The binder, a nanobody, covers a largely helical surface and an adjoining loop on a carrier domain-containing protein from Nocardia asteroides. This patch mixes hydrophobic side chains with acidic ones. All structures and outcomes here are computed, and none is measured.

Target: MTHAELVSKLVEILGEVTEGAVPPNVDTTGPQSIRALKLTSVKLLAFMVEVEDVLGIEWDDDMAPDTTASFEALAGYIYRQQQEAGAR

Starting binder: QVQLVESGGGLVQTGGSLRLSCAASGRTSSIYSVGWFRQAPGKEREFVSSIWKLLGMTFYANSVKGRFTISRDNAKNTVYLQMNSLKAEDTAVYYCAALTRPPPPSNLFGGYDYWGQGTQVTVSS

Structure prediction before any mutation:
Amino acid sequence: MTHAELVSKLVEILGEVTEGAVPPNVDTTGPQSIRALKLTSVKLLAFMVEVEDVLGIEWDDDMAPDTTASFEALAGYIYRQQQEAGAR
Amino acid sequence: QVQLVESGGGLVQTGGSLRLSCAASGRTSSIYSVGWFRQAPGKEREFVSSIWKLLGMTFYANSVKGRFTISRDNAKNTVYLQMNSLKAEDTAVYYCAALTRPPPPSNLFGGYDYWGQGTQVTVSS
């Protein structure tokens, strides 16, 4: 998937996990676009677990905390992991 | 494939403290989360606390927030539960459990698939 497609998919999943509280037209720009939503820890965990399941990825043990701060950072992390898996 | 052994239980007075340990062995790299659960006689087992590989996130049941602290030592493959300000209602057998498969978002705190033998905690007045 492209980075832009990943951002769109992340918004879709977050909308499902938050039961519509995060709308499809959420502002995805900037380095704090997820953090600014002030998700509860339970909602953030649910989101990250669902992303892992839907996209077939695995979060690294040492993932930087800022990876979840924005849609762009998170999409970038996923994009890199998919490129590494595809190289096989 | 994962083995869990609890320790640190015992008898303690109300207001006292105990520290439980959960030593993991086997395929510990497959562990998404380690949780503590407890069961008092005649009651269903209930969630107490968990710590997740993902960002080291921690979660607590409302009944223990501010009194219990979960932590982990990755070098020792051990998870700890520090229990402070203990109350009579904390009396139970405490189990540690490991989640080794991705949980569904609707049941993040269920589906733990490996369990320790349990350690008794008794809080007396």
């Amino acid at each position: 998937m492209t980075h832009a497609e990943l951002v769109s998919k992340l918004v879709e999943i977050l909308g499902e996990v938050t039961e519509g509280a995060v709308p499809p037209n959420v502002d995805t720009t900037g380095p704090q676009s997820i953090r600014a939503l002030k998700l509860t820890s339970v909602k953030l965990l649910a989101f990250m677990v669902e992303v892992e399941d839907v996209l077939g990825i695995e979060w690294d043990d040492d993932m930087a905390p800022d990876t979840t701060a924005s849609f762009e950072a998170l999409a970038g992390y996923i994009y890199r992991q998919q490129q590494e898996a595809g190289a096989r | 494939q994962v083995q869990l052994v609890e320790s640190g239980g015992g008898l303690v007075q109300t207001g006292g403290s105990l520290r439980l340990s959960c030593a993991a062995s086997g395929r510990t790299s497959s562990i998404y989360s380690v949780g503590w659960f407890r069961q008092a006689p005649g009651k269903e087992r209930e969630f107490v606390s968990s710590i997740w590989k993902l960002l080291g996130m921690t979660f607590y049941a409302n009944s223990v927030k501010g009194r219990f602290t979960i932590s982990r030592d990755n070098a020792k493959n051990t998870v700890y539960l520090q229990m402070n300000s203990l109350k009579a209602e904390d009396t139970a057998v405490y189990y540690c459990a490991a989640l080794t498969r991705p949980p569904p978002p609707s049941n993040l705190f269920g589906g733990y698939d490996y369990w320790g033998q349990g350690t008794q905690v008794t809080v007396s007045s």

Numbering runs sequentially along each chain, without an antibody scheme. Every swap is made in the binder, on the current lead, which at first is the starting sequence.

## Mutant 1

Leu108 in CDR3 rests on target Leu45, Ala46 and Val49. What does p.Leu108Ser do to binding?

Result: It greatly weakens predicted binding. No reliable pose emerges, probably because a small, polar serine cannot cover this hydrophobic stretch of helix.

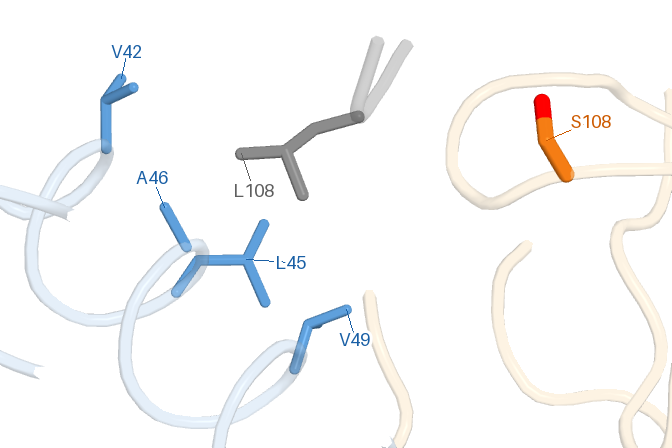
The p.Leu108Ser swap, overlaid on the earlier pose near target Val42, Leu45, Ala46 and Val49, with the old side chain gray, the new one orange and the target blue. Only one of the repeated predictions is pictured each time, with dashes for its possible hydrogen bonds; the text goes by what most predictions agree on, which may be fewer bonds.

## Mutant 2

Pro104 in CDR3 has no lasting target contact. Is p.Pro104Ser a weaker or stronger partner?

Result: Stronger, by prediction, and it becomes the current lead. Ser104 only grazes target Val49, but binder Pro105 now reaches Val49 and binder Phe109 reaches target Val42. Removing a rigid proline may let the loop settle better.

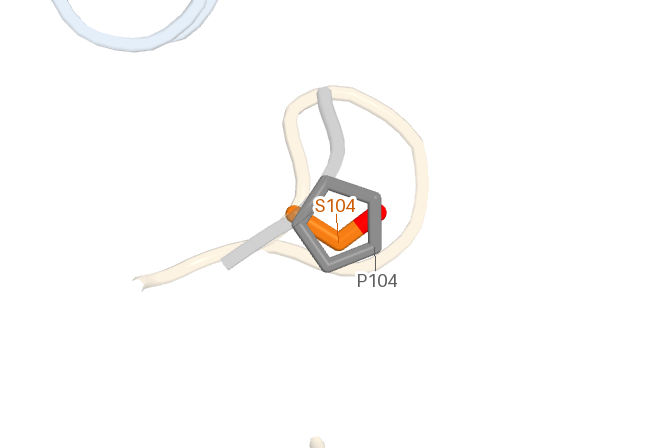
The p.Pro104Ser swap, with no target residue near enough to draw.

## Mutant 3

In CDR2, Leu54 lies against target Met48 and Trp59, and Leu55 against target Met63. Could p.Leu54Pro + p.Leu55Tyr boost affinity?

Result: No, predicted binding drops sharply. The model finds no dependable pose. Proline may distort the loop or tyrosine may crowd it, but their effects cannot be separated.

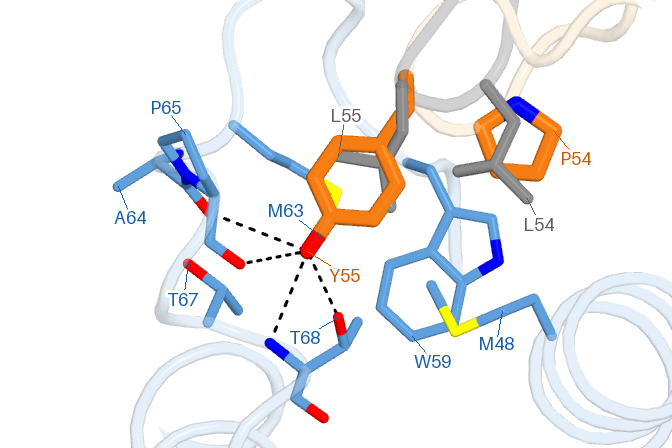
The p.Leu54Pro + p.Leu55Tyr swaps, with target residues including Met48, Trp59 and Met63.

## Mutant 4

Does p.Leu54Phe, replacing the leucine on target Met48 and Trp59, at least match the current lead?

Result: No, it is predicted to fall far short. Phe54 adds target Leu45, and binder Leu55 gains target Thr68, but binder Met57 and Pro105 lose target Ser41 and Ala46, respectively. The ring may shift the whole binder.

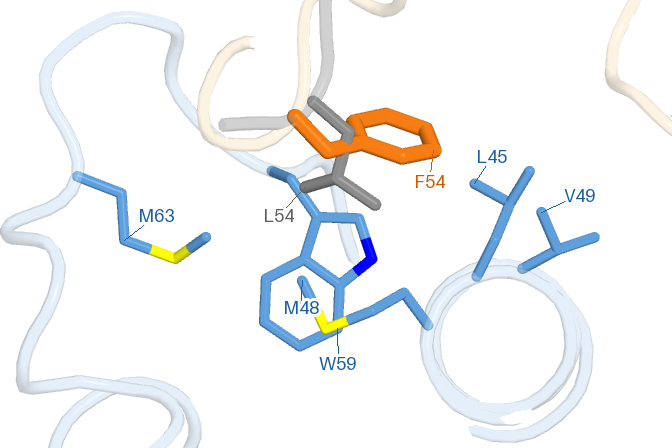
The p.Leu54Phe swap beside target Leu45, Met48, Val49, Trp59 and Met63.

## Mutant 5

In the current lead, Leu108 touches target Leu45 and Ala46. Is p.Leu108Val worse at binding?

Result: Yes, much worse in the model. Val108 retains only Leu45. Valine is hydrophobic but shorter, suggesting that reach matters here too.

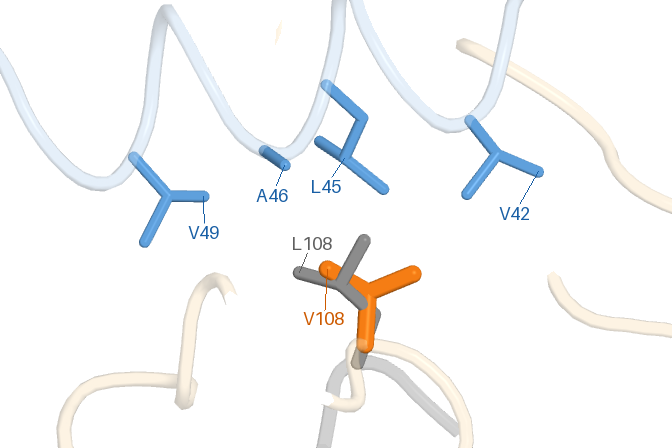
The p.Leu108Val swap beside target Val42, Leu45, Ala46 and Val49.

## Mutant 6

Leu55 contacts target Met63, while Ser104 skims target Val49. What does p.Leu55Gly + p.Ser104Pro do to binding?

Result: It severely weakens predicted binding. No trustworthy pose remains. Glycine removes a hydrophobic side chain and proline undoes the earlier gain, so both may contribute.

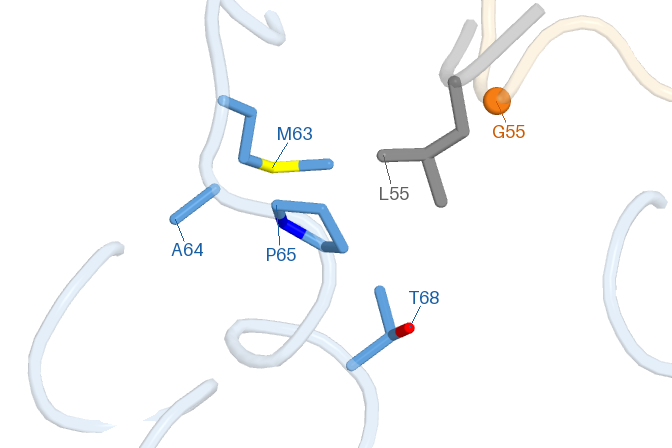
The p.Leu55Gly swap beside target Met63, Ala64, Pro65 and Thr68.

## Mutant 7

Phe109 in CDR3 leans on target Val42. Is p.Phe109Leu a weaker or stronger partner?

Result: Far weaker, the model suggests. Leu109 makes no stable target contact. That small loss hardly explains the drop, so the ring may also support the loop's shape.

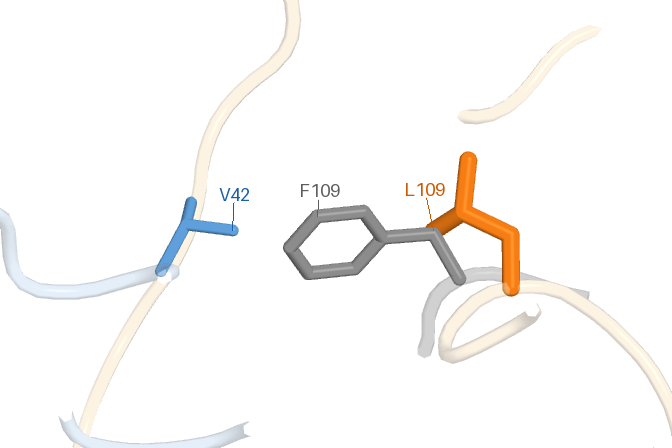
The p.Phe109Leu swap beside target Val42.

## Mutant 8

Pro103 in CDR3 sits against target Val49. Could p.Pro103Ile raise affinity?

Result: No, it is expected to reduce binding. Ile103 keeps Val49, binder Tyr32 hydrogen-bonds to target Glu52, and binder Arg101 forms a salt bridge with Glu52 and touches target Glu58. These gains leave the decline unexplained, though proline's stiffness may be useful here.

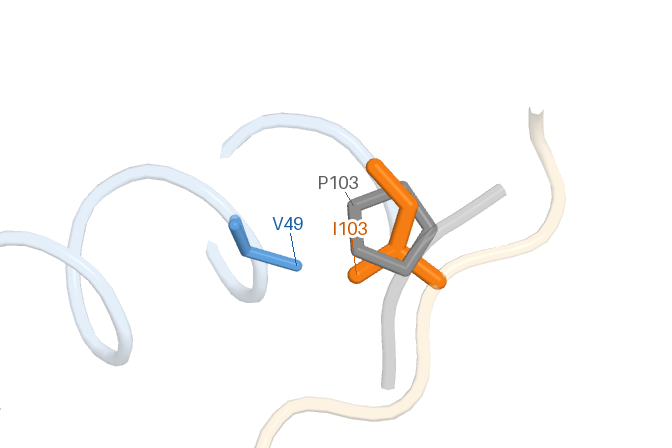
The p.Pro103Ile swap beside target Val49.

## Mutant 9

In CDR3, Pro102 has no steady hold on the target, while Pro105 meets target Ala46, Val49 and Glu50. Does p.Pro102Leu + p.Pro105Ala bind at least as well as the current lead?

Result: Yes, it surpasses it in predicted binding, and both swaps carry forward. Leu102 lies across target Val49, Glu52 and Asp53, while Ala105 keeps only Ala46. Binder Tyr32 gains a hydrogen bond to Glu52, and binder Phe109 leaves target Val42. Leucine's reach may outweigh the losses, but neither swap is tested alone.

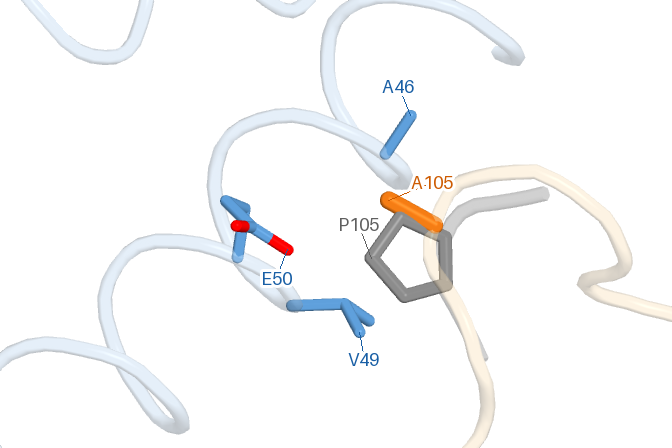
The p.Pro105Ala swap beside target Ala46, Val49 and Glu50.

## Mutant 10

Phe59 in CDR2 covers target Ser41, Val42 and Leu45, and Ser104 brushes target Val49. Is p.Phe59Ile + p.Ser104His a worse binder than the current lead?

Result: Yes, it is computed to be worse. Ile59 loses Ser41, and His104 still only brushes Val49. Binder Phe109 regains Val42, but binder Tyr32, Met57 and Leu102 lose target Glu52, Ser41 and Val49, respectively. Either swap could be loosening the fit.

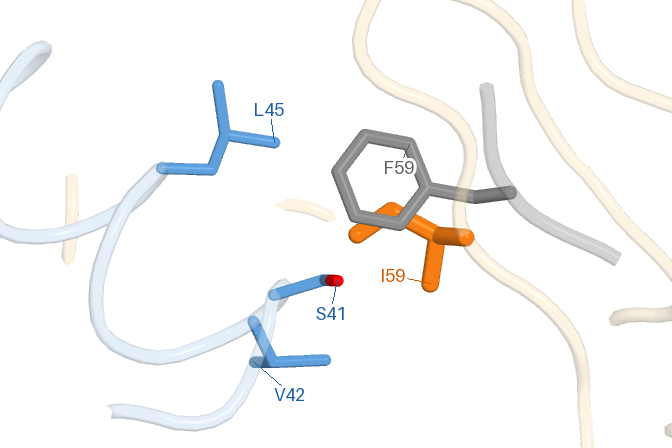
The p.Phe59Ile swap beside target Ser41, Val42 and Leu45.

## Mutant 11

Leu55 rests against target Met63. What does p.Leu55Ile do to binding?

Result: Predicted binding falls steeply. Ile55 makes only glancing contact with target Met63 and Thr68. Isoleucine matches leucine in size but branches nearer the backbone, so shape probably matters.

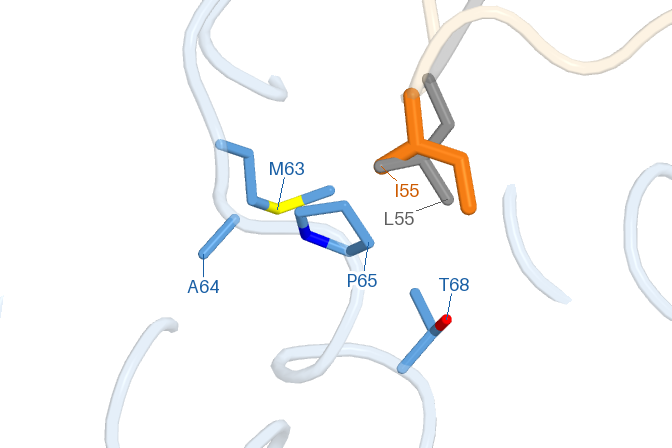
The p.Leu55Ile swap beside target Met63, Ala64, Pro65 and Thr68.

## Mutant 12

Leu54 nestles against target Met48 and Trp59. Is p.Leu54Tyr a weaker or stronger partner?

Result: Weaker, according to the prediction. Tyr54 adds target Leu45 and Val49 and hydrogen-bonds to target Glu52, but binder Lys53 no longer packs against target Asp61. Accommodating the ring may displace its neighbor.

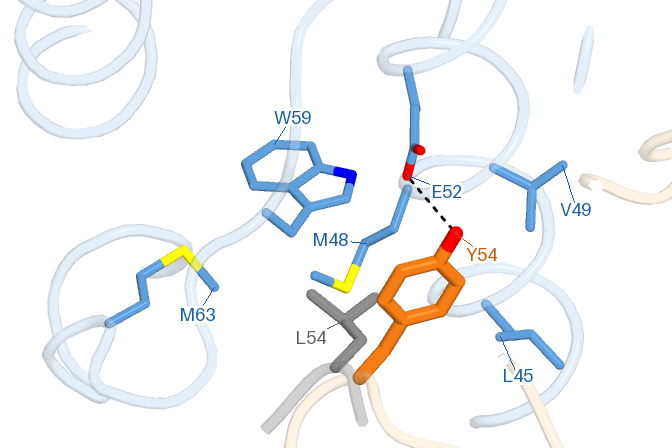
The p.Leu54Tyr swap, with target residues including Met48, Glu52 and Trp59.

## Mutant 13

With Leu54 on target Met48 and Trp59, and Ser104 just reaching target Val49, could p.Leu54Phe + p.Ser104Phe boost affinity?

Result: No, modelled binding declines. Phe54 adds target Leu45 and Val49, while Phe104 stays peripheral. Binder Tyr32 and Leu55 gain packing on target Glu52 and Met48, respectively, but binder Lys53 loses its packing on target Asp61. This resembles the tyrosine result, although Phe104 may share the blame.

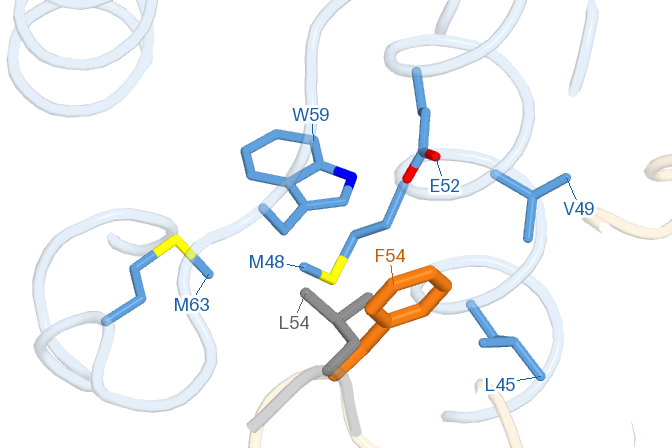
The p.Leu54Phe swap, with target residues including Leu45, Met48, Val49 and Trp59.

## Mutant 14

Tyr32 in CDR1 hydrogen-bonds to target Glu52. Does p.Tyr32Arg at least equal the current lead?

Result: Yes, it is predicted to exceed it, and takes over as the current lead. Arg32 forms a salt bridge with Glu52, and binder Lys53 recovers its starting salt bridge with target Asp61. Positive charge probably suits this acidic edge better than a neutral hydroxyl.

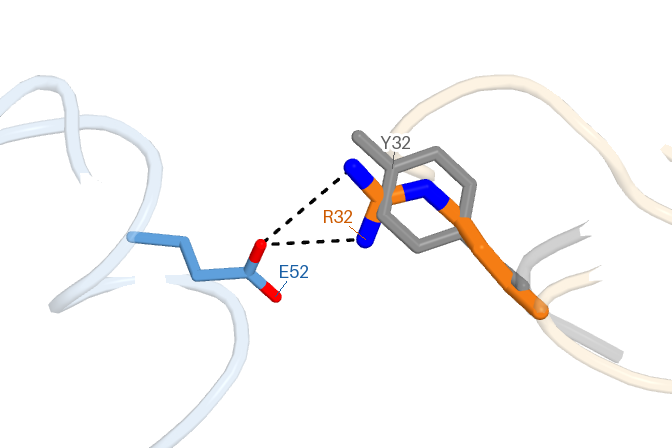
The p.Tyr32Arg swap beside target Glu52.

## Mutant 15

With Arg32 in place, Leu54 still touches target Met48 and Trp59. Is p.Leu54Phe worse at binding than the current lead?

Result: Yes, predicted binding is worse. Phe54 keeps both partners and reaches target Met63, which binder Leu55 loses. Again the ring seems to gain contact at another residue's expense.

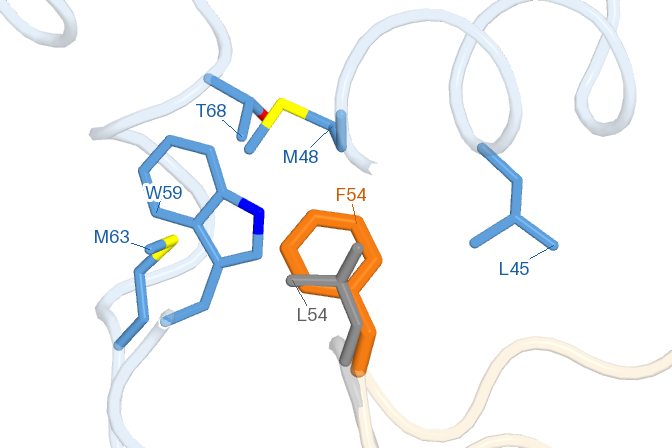
The p.Leu54Phe swap, with target residues including Met48, Trp59 and Met63.

## Mutant 16

Leu54 contacts target Met48 and Trp59, and Leu108 spans target Leu45, Ala46 and Val49. What does p.Leu54Thr + p.Leu108Phe do to binding?

Result: It weakens predicted binding by a wide margin. Thr54 trades Trp59 for Leu45, and Phe108 touches only target Val42 and Leu45. Binder Met57 and Ala105 lose target Leu44 and Ala46, respectively. Threonine may be too small, phenylalanine too bulky, or both.

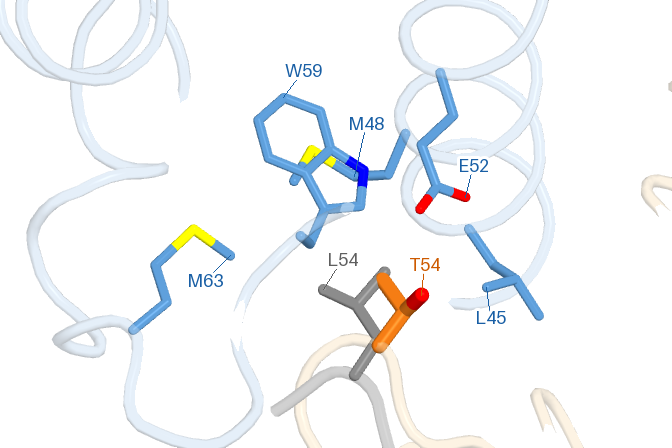
The p.Leu54Thr swap, with target residues including Leu45, Met48 and Trp59.

## What the target wants

The best design overall is mutant 14, carrying p.Tyr32Arg + p.Pro102Leu + p.Pro104Ser + p.Pro105Ala. Its predicted binding is far better than the starting binder's, and its interface is modelled with confidence.

Final binder: QVQLVESGGGLVQTGGSLRLSCAASGRTSSIRSVGWFRQAPGKEREFVSSIWKLLGMTFYANSVKGRFTISRDNAKNTVYLQMNSLKAEDTAVYYCAALTRLPSASNLFGGYDYWGQGTQVTVSS

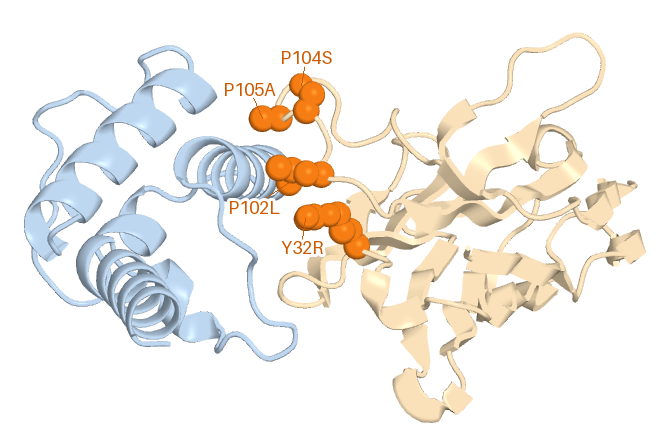
The final complex, with the target pale blue, the binder pale orange and the changed side chains as orange spheres.

The predictions favor a closely fitted hydrophobic center. Binder Leu108 covers target Leu45, Ala46 and Val49, binder Leu54 meets target Met48 and Trp59, and binder Leu55 meets target Met63. Leucine is preferred to every alternative tried at these positions, though some were tested only in pairs. Binder Trp52, Met57 and Phe59 also surround target Leu45, but none is varied alone.

At the acidic edge, the predictions favor positive side chains, with binder Arg32 facing target Glu52 and binder Lys53 facing target Asp61. In CDR3 they favor keeping Pro103 and Phe109, placing a small serine at 104, and combining Leu102 with Ala105.

They argue against aromatic rings at binder position 54, isoleucine at 55 and shorter side chains at 108. Extra contacts alone are a poor guide, since several mutants gain them and still lose predicted affinity.